Reading a nanobody's interface with a HesB/YadR/YfhF-family protein

The target is a HesB/YadR/YfhF-family protein from an Actinomycetes bacterium, or possibly one domain of it, and the binder is a nanobody of 113 residues.

Target sequence: MIELTEWAREIVTKSQAAAARFNPSARIRLARVGGEVRAELTDQPSAEDQVVPVGSVELYVESGLEGLLDVEEPHDRLVLRPLGSAPNARGH

Starting nanobody: QVQLVESGGGLVQPGRSLRLSCAASGYTGSFFASAWYRQAPGKQRELVASILSLGLTQYADSVKGRFTISRDNGKNTVYLQMNSLKPEDTAVYYCNVELGKYWGQGTQVTVSS

Here is the predicted structure of the unmutated complex.
């Protein structure tokens, strides 16, 4: 199960909108790389990806990941924490 | 009061490389989105490459595999590495941040034999 904090939902939505201005077929995909969650753009997500609705857009997440997607500064980095974790404080 | 200063443009021969830099001042924190655009004489300004806060990158088809956008996490600086330059890459290159909100004044790149 993948849940998103309000901050993470905002960052995903803004990033999808920005990417779509250049390539309407682009989708955001998350995967664990080297112990960290990493984001990428793809127009061919894997058939095995989890499809997580975020408002009007869809977020693709590598199979087997679960938890709470939150944001850390700097650069609005996505992190994956245990379900039920308190959302990070937004610094501004 | 955000100011963007491009540098690294110039005249080079086909097949050579240039690295453009865009340094930002007057802004605290990190940009959500940074991009390079270019405009050749008689043509519309076009997006060349973009990089978003999550490290997501996009490129125009004409530059894929030759150009690389990157950023310096510590200095609010965005780079465009341009390899295998062609005469068709001749243009004024503009740095842009925050999806069109702030623009630099441009740096000329001329690729000619």
């Amino acid at each position: 199960m993948i849940e998103l904090t309000e901050w993470a939902r905002e960052i995903v939505t803004k990033s999808q909108a920005a990417a779509a201005r250049f390539n309407p077929s682009a989708r955001i995909r998350l995967a664990r790389v080297g112990g960290e969650v990493r984001a990428e753009l793809t127009d061919q997500p894997s058939a095995e990806d989890q499809v997580v609705p975020v408002g009007s857009v869809e977020l693709y997440v590598e199979s087997g990941l679960e938890g709470l997607l939150d944001v850390e500064e700097p650069h609005d980095r996505l992190v994956l924490r245990p379900l039920g974790s308190a959302p990070n404080a937004r610094g501004h | 009061q955000v100011q963007l200063v491009e540098s690294g443009g110039g005249l080079v021969q086909p097949g050579r490389s240039l690295r453009l830099s865009c340094a930002a001042s007057g802004y605290t924190g990190s940009f959500f989105a940074s991009a390079w655009y270019r405009q050749a004489p008689g043509k519309q300004r076009e997006l060349v490459a973009s990089i978003l806060s999550l490290g997501l990158t996009q490129y125009a088809d004409s530059v894929k595999g030759r150009f690389t956008i990157s950023r310096d996490n510590g200095k609010n600086t965005v780079y465009l590495q341009m390899n295998s330059l062609k005469p068709e890459d001749t243009a004024v290159y503009y740095c842009n941040v925050e999806l069109g909100k702030y623009w630099g004044q441009g740096t000329q790149v001329t690729v000619s034999s």

The site takes in a helix running through Ile11 to Phe22, strand residues including Ile28 and Ala39 to Thr42, and the stretch from Pro74 to Leu78. Numbering is sequential along each chain and follows no antibody scheme.

Every structure and outcome here is a computational prediction about the interface, and nothing has been measured. Each design mutates the incumbent, the best nanobody so far, and is compared with it.

1. In the starting nanobody, Phe32 of CDR1 rests on the target's Lys14 and Ser15, and Leu52 of CDR2 on Ser15 and Ala18. After phenylalanine 32 to glutamate and leucine 52 to threonine, how well does it bind? Probably about as well as before, so the incumbent stays. Glu32 forms a salt bridge with the target's Lys14, and Thr52 a hydrogen bond to Ser15. But Glu32 also lies near the target's acidic Glu10 and Asp76, and repulsion may cancel the gains.

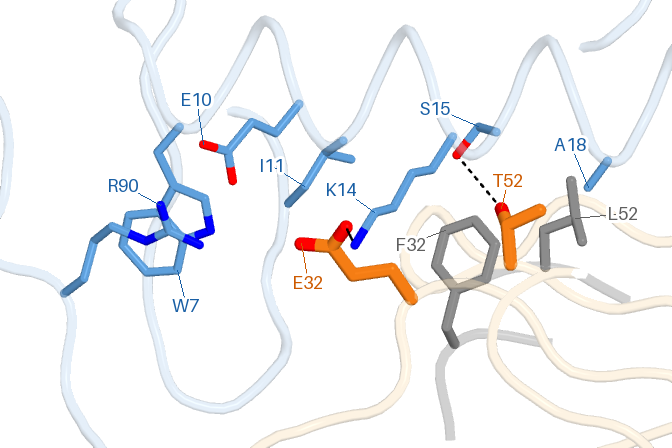
Phenylalanine 32 to glutamate and leucine 52 to threonine, with old side chains in gray, new ones in orange, and target residues including Glu10, Lys14 and Ser15 in blue. These views use one predicted model apiece and draw its polar contacts as dashes; only those that persist from model to model count as bonds in the text.

2. The binder's Tyr59 only grazes the target's Phe22. How would you rate tyrosine 59 to leucine? Neutral, most likely, and it is not kept. Leucine grazes the same ring, so this position seems too peripheral for the swap to matter.

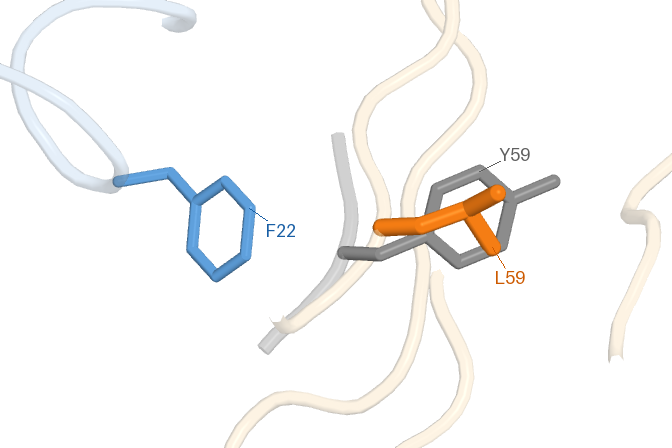
Tyrosine 59 to leucine, beside the target's Phe22.

3. Leu56 of CDR2 nestles against the target's Ile28, Ala39, Glu40 and Leu41. Is the nanobody a worse binder after leucine 56 to tryptophan? Yes, it is predicted to bind worse, and leucine stays. Tryptophan reaches the same residues, while the binder's Leu54 loses the target's Ala39 and its Ser50 meets Phe22. The large ring may nudge the loop out of place without finding new partners.

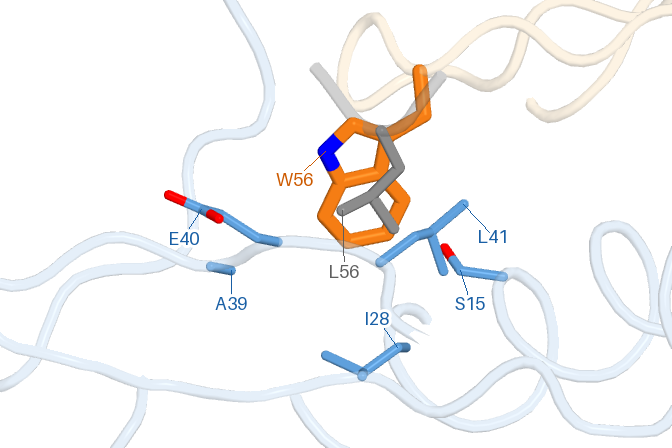
Leucine 56 to tryptophan, with the target's Ile28, Ala39, Glu40 and Leu41.

4. Neither Ser34 in CDR1 nor Lys101 in CDR3 has a steady partner on the target. What happens to binding after serine 34 to alanine and lysine 101 to alanine? Probably very little, and neither is adopted. The alanines make no steady contact either, which presumably explains the indifference.

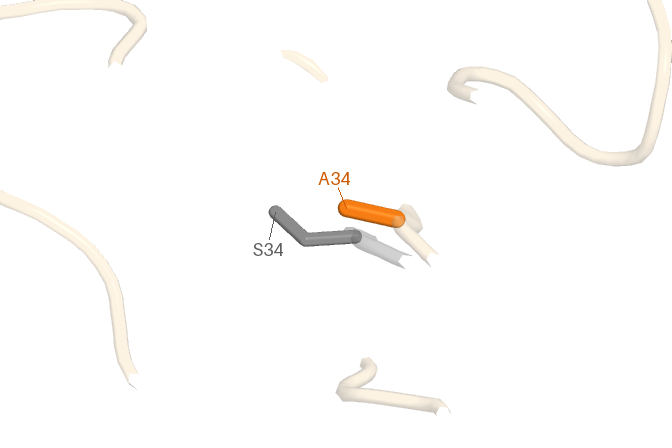
Serine 34 to alanine, with no target residue near enough to draw.

5. The binder's Gln58 hydrogen-bonds to the backbone of the target's Ala19 and lies against Ala19, Phe22 and Leu41. Does glutamine 58 to leucine help or harm? Most likely neither, so glutamine remains. Leucine gives up Ala19 but still touches Phe22 and Leu41, and nonpolar packing there may make up for the missing hydrogen bond.

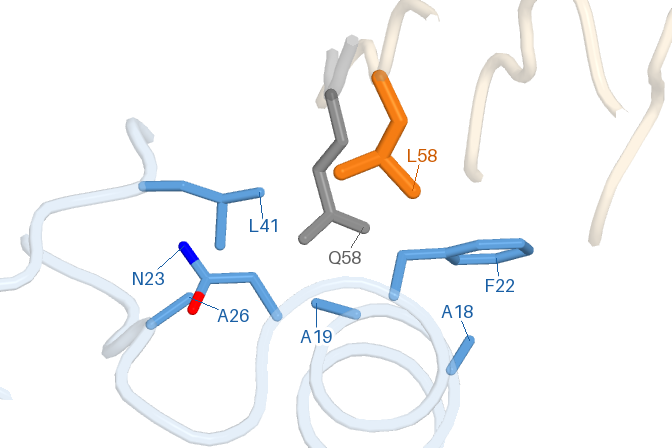
Glutamine 58 to leucine, near the target's Ala19, Phe22 and Leu41.

6. The binder's Leu56 covers the target's Ile28 and Ala39 to Leu41, while Gln58 holds Ala19, Phe22 and Leu41. Is binding worse after leucine 56 to asparagine and glutamine 58 to valine? Yes, far worse in the prediction, and both are dropped. The complex cannot be placed reliably, so there are no new contacts to read. A polar amide plausibly suits the greasy patch around Ile28 poorly, but valine may share the blame.

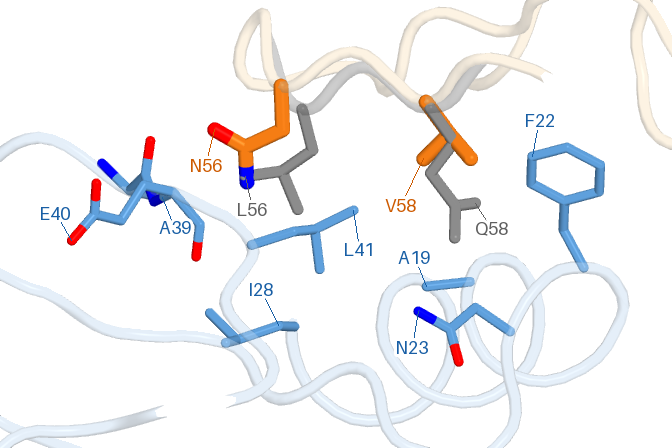
Leucine 56 to asparagine and glutamine 58 to valine, laid onto the incumbent's pose near the target's Phe22, Ile28 and Leu41.

7. The binder's Leu52 sits on the target helix at Ser15 and Ala18. After leucine 52 to arginine, how well does the nanobody bind? Probably far less well, so the incumbent stands. Again no trustworthy arrangement emerges. Threonine was tolerated here alongside another mutation, which suggests that a long, charged side chain finds too little room or no partner against these small residues.

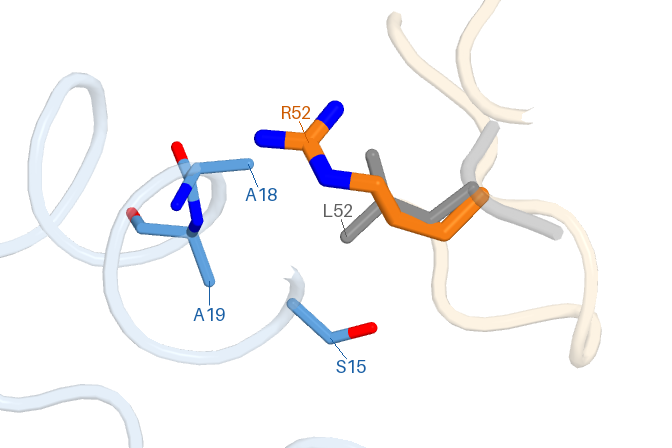
Leucine 52 to arginine, laid onto the incumbent's pose beside the target's Ser15, Ala18 and Ala19.

8. Ser50 of CDR2 has no steady target contact, and Tyr59 just brushes the target's Phe22. How would you rate serine 50 to phenylalanine with tyrosine 59 to arginine? Strongly beneficial, most likely, and this design becomes the incumbent. Phe50 packs against the target's Ala19, Phe22 and Leu41, whereas Arg59 finds no lasting partner. The binder's Ala35 now meets Phe22, and its Gln58 trades the hydrogen bond to Ala19 for bonds to Asn23 and Asp43. A ring filling a hydrophobic gap is the natural explanation, although the two mutations are not tested apart.

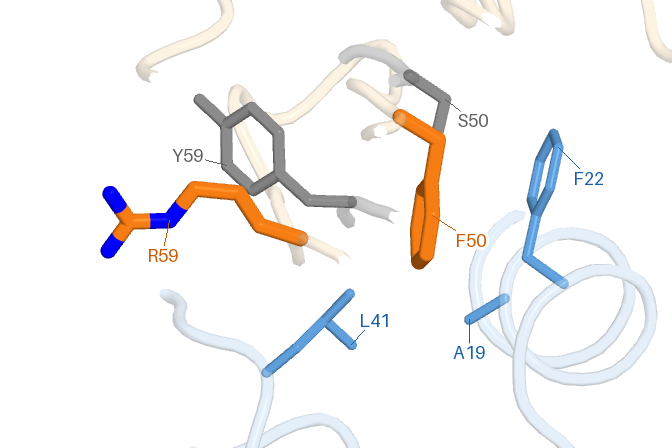
Serine 50 to phenylalanine and tyrosine 59 to arginine, with the target's Ala19, Phe22 and Leu41.

9. The binder's Phe32 now lies on the target's Lys14, Ser15 and Ala18, while Ser53 skims His75 and Asp76. Is it a worse binder after phenylalanine 32 to methionine and serine 53 to arginine? No, it is expected to bind better, and both mutations carry forward. Met32 touches only Lys14, but Arg53 leans on Ile11 and forms a salt bridge with Asp76. The binder's Leu54 gains a backbone hydrogen bond to Asp76, and its Ala33 and Leu52 reach Phe22. Charge pairing and closer packing could both contribute, so neither mutation takes sole credit.

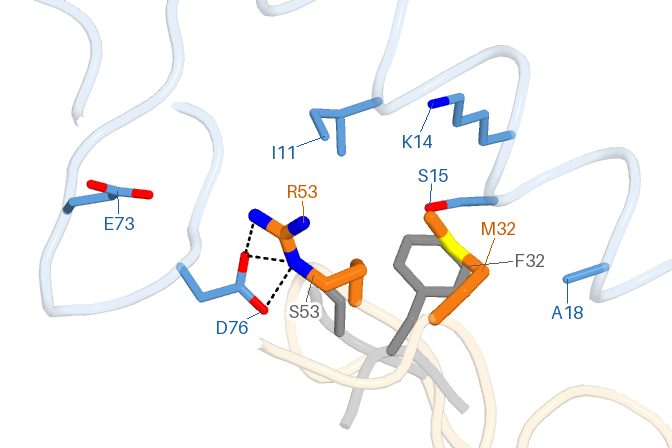
Phenylalanine 32 to methionine and serine 53 to arginine, near the target's Ile11, Lys14 and Asp76.

10. Ala33 of CDR1 touches the target's Phe22. How well does the nanobody bind after alanine 33 to serine? Probably as well as it did, and alanine is retained. Serine keeps the contact, apparently being small enough to stand in.

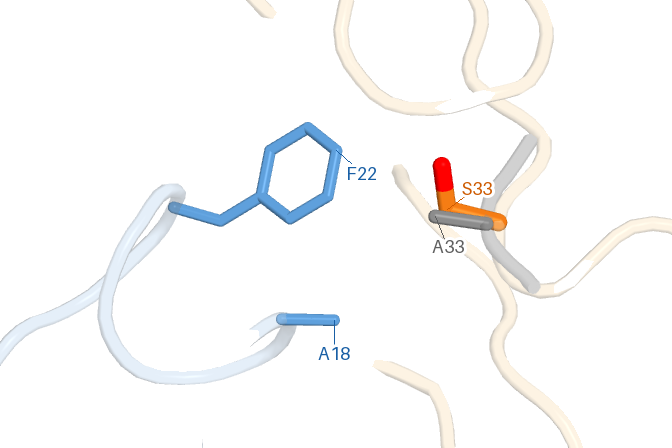
Alanine 33 to serine, beside the target's Ala18 and Phe22.

11. The binder's Leu56 still spans the target's Ile28 and Ala39 to Leu41, and Gln58 bonds to Asn23 and Asp43 while touching Leu41. What do you make of leucine 56 to threonine with glutamine 58 to methionine? Harmful, most likely, so neither is kept. Thr56 falls short of Ile28. Met58 lies along Ala26 and Leu41 to Asp43 without glutamine's hydrogen bonds, and the binder's Leu54 loses Ile11 and its backbone bond to Asp76. These losses seem to outweigh the added packing, though we cannot divide them between the mutations.

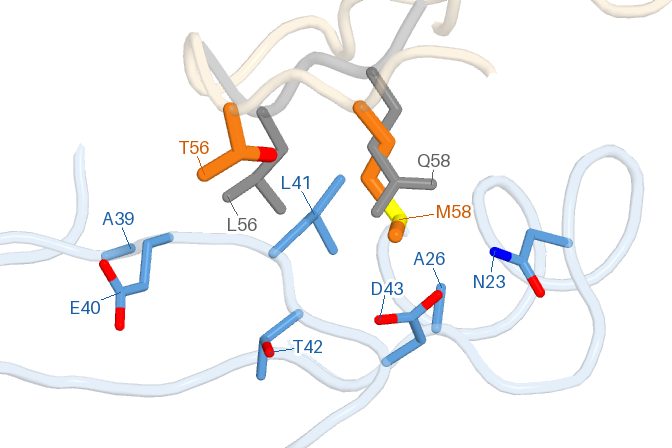
Leucine 56 to threonine and glutamine 58 to methionine, near the target's Asn23, Leu41 and Asp43.

12. The binder's Arg53 touches the target's Ile11 and pairs with Asp76, and Leu56 reaches Ile28 and the strand around Glu40. Does binding suffer after arginine 53 to methionine and leucine 56 to valine? Yes, it is predicted to be far worse, and the incumbent holds. Met53 touches Asp76 without a salt bridge, and Val56 misses Ile28. Between them, Leu54 shifts toward the target's Ser15 and Ala39, losing Arg77 and its bond to Asp76. Either mutation could be responsible.

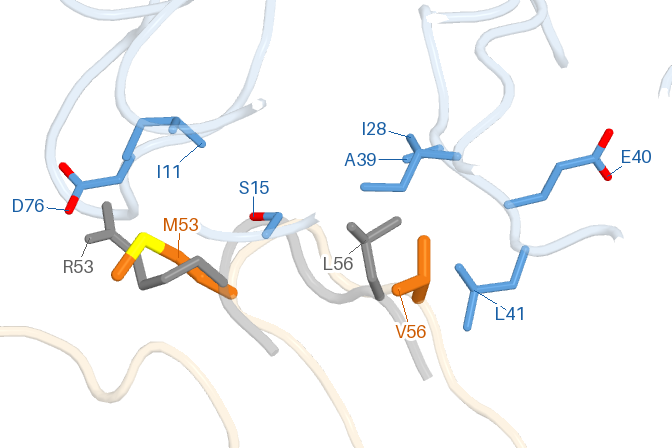
Arginine 53 to methionine and leucine 56 to valine, with the target's Ile11, Ile28 and Asp76.

13. The binder's Met32 rests on the target's Lys14, and Arg53 engages Ile11 and Asp76. After methionine 32 to phenylalanine and arginine 53 to proline, how well does it bind? Probably about as well, so the incumbent is unchanged. Phe32 regains Ser15 and Ala18, while Pro53 merely brushes Ile11 and Ser15. Asp76 loses its salt bridges to the binder's Arg53 and Arg71, and its bond to Leu54. The ring may compensate, and the salt bridges appear dispensable in this combination.

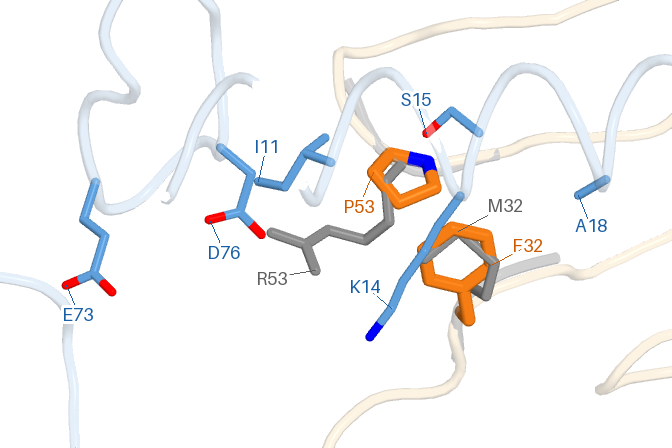
Methionine 32 to phenylalanine and arginine 53 to proline, near the target's Lys14, Ser15, Ala18 and Asp76.

14. Gly55 of CDR2 makes only glancing contact with the target's Asp76. How would you rate glycine 55 to asparagine? Beneficial, most likely, and we have a new incumbent. Asn55 hydrogen-bonds to the backbone of the target's His75. With no other contact reported to change, that bond is the likely source of the gain.

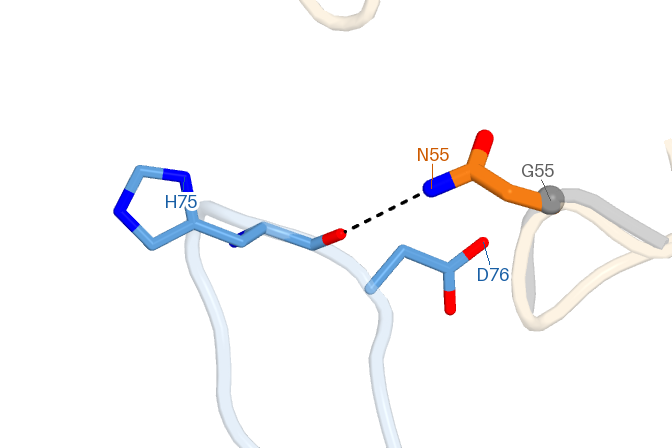
Glycine 55 to asparagine, beside the target's His75 and Asp76.

15. The binder's Leu56 continues to touch the target's Ile28, Ala39, Glu40 and Leu41. Is the nanobody worse after leucine 56 to valine alone? Yes, its computed binding is far worse, and leucine stays. Valine, one carbon smaller, misses Ile28. The binder's Leu54 loses Arg77 and its bond to Asp76, and Ala33 loses Phe22. Leucine's reach seems to seat the whole loop, and valine could account for much of the loss in design 12.

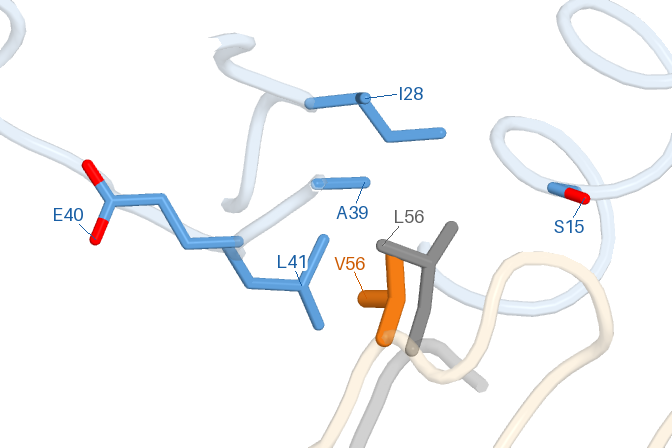
Leucine 56 to valine, with the target's Ile28, Ala39, Glu40 and Leu41.

16. The binder's Phe50 lies against the target's Phe22 and Leu41, and Leu99 of CDR3 against Ala18, Arg21 and Phe22. After phenylalanine 50 to valine and leucine 99 to glutamate, how well does it bind? Probably far less well, and both are discarded. Val50 keeps only Phe22, and Glu99 only Arg21, with which it forms a salt bridge. The binder's Ala33, Ala35 and Leu52 all lose Phe22. An exposed ion pair is presumably poor compensation for dismantling this hydrophobic cluster.

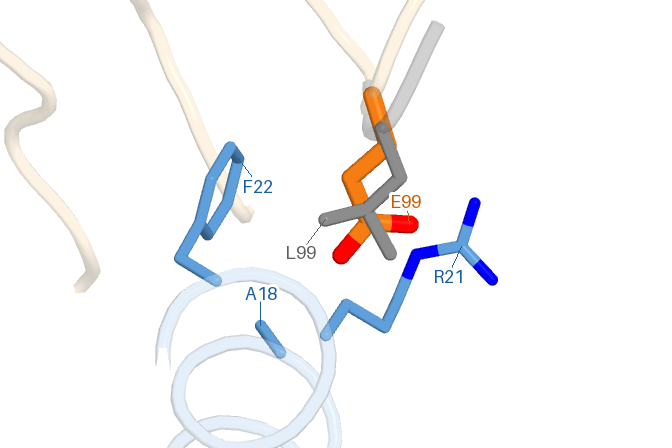
Leucine 99 to glutamate, near the target's Ala18, Arg21 and Phe22.

17. The binder's Met32 touches the target's Lys14, and Leu99 covers Ala18, Arg21 and Phe22. How do methionine 32 to histidine and leucine 99 to tryptophan rate? Harmful, most likely, so the incumbent remains. Trp99 keeps leucine's partners, His32 has no steady one, and the binder's Arg53 and Leu54 loosen their hold around Ile11 and Asp76. Lost packing at position 32 or crowding at 99 might explain it, but the contacts cannot say which.

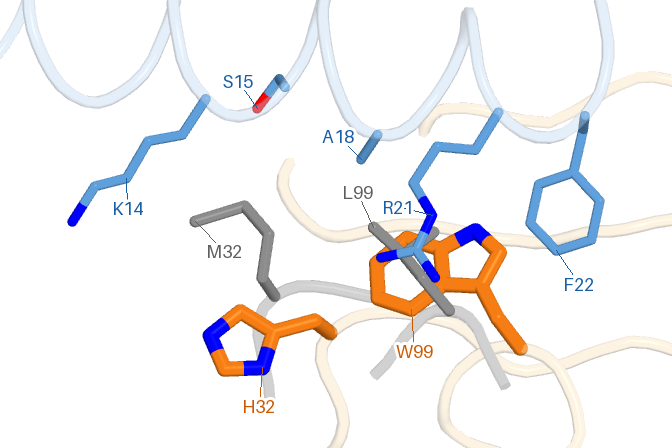
Methionine 32 to histidine and leucine 99 to tryptophan, with the target's Lys14, Ala18, Arg21 and Phe22.

The best overall is design 14, which carries Met32, Phe50, Arg53, Asn55 and Arg59. Its interface is modelled with confidence, and it is predicted to bind far better than the starting nanobody.

Final nanobody: QVQLVESGGGLVQPGRSLRLSCAASGYTGSFMASAWYRQAPGKQRELVAFILRLNLTQRADSVKGRFTISRDNGKNTVYLQMNSLKPEDTAVYYCNVELGKYWGQGTQVTVSS

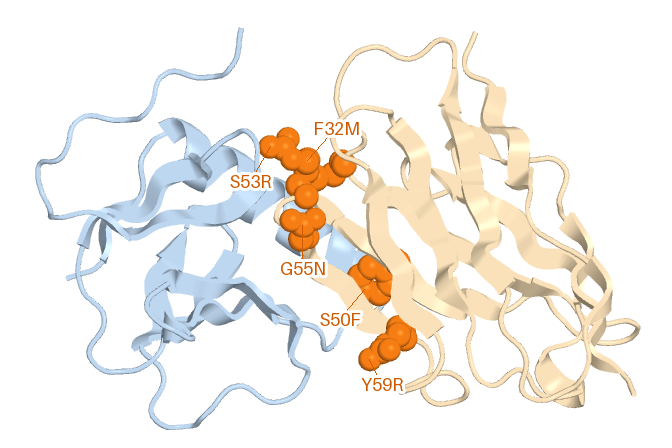
The final complex, with the target in pale blue, the binder in pale orange, and side chains that differ from the start as orange spheres.

What, then, does this target want? The predictions favor a hydrophobic center built mainly by CDR2. The clearest preference is leucine at binder position 56, long enough to reach the target's Ile28 without tryptophan's bulk. Around the target's Phe22, they favor phenylalanine at 50 and leucines at 52 and 99, supported by Leu47 and small residues at 33 and 35.

At the edge, they favor asparagine at 55, bonding to the backbone of the target's His75, and Leu54 lying on Ile11, Arg77 and Leu78. Met32 with Arg53, which pairs with the target's Asp76, does well, but Phe32 with Pro53 does about equally. Gln58 offers hydrogen bonds to the target's Asn23 and Asp43, though leucine served as well in the starting nanobody. Positions 34 and 101 appear to matter little, as does 59 in its one solo test.

The predictions argue against shortening or enlarging Leu56, placing arginine at 52, and trading the packing around the target's Phe22 for a salt bridge.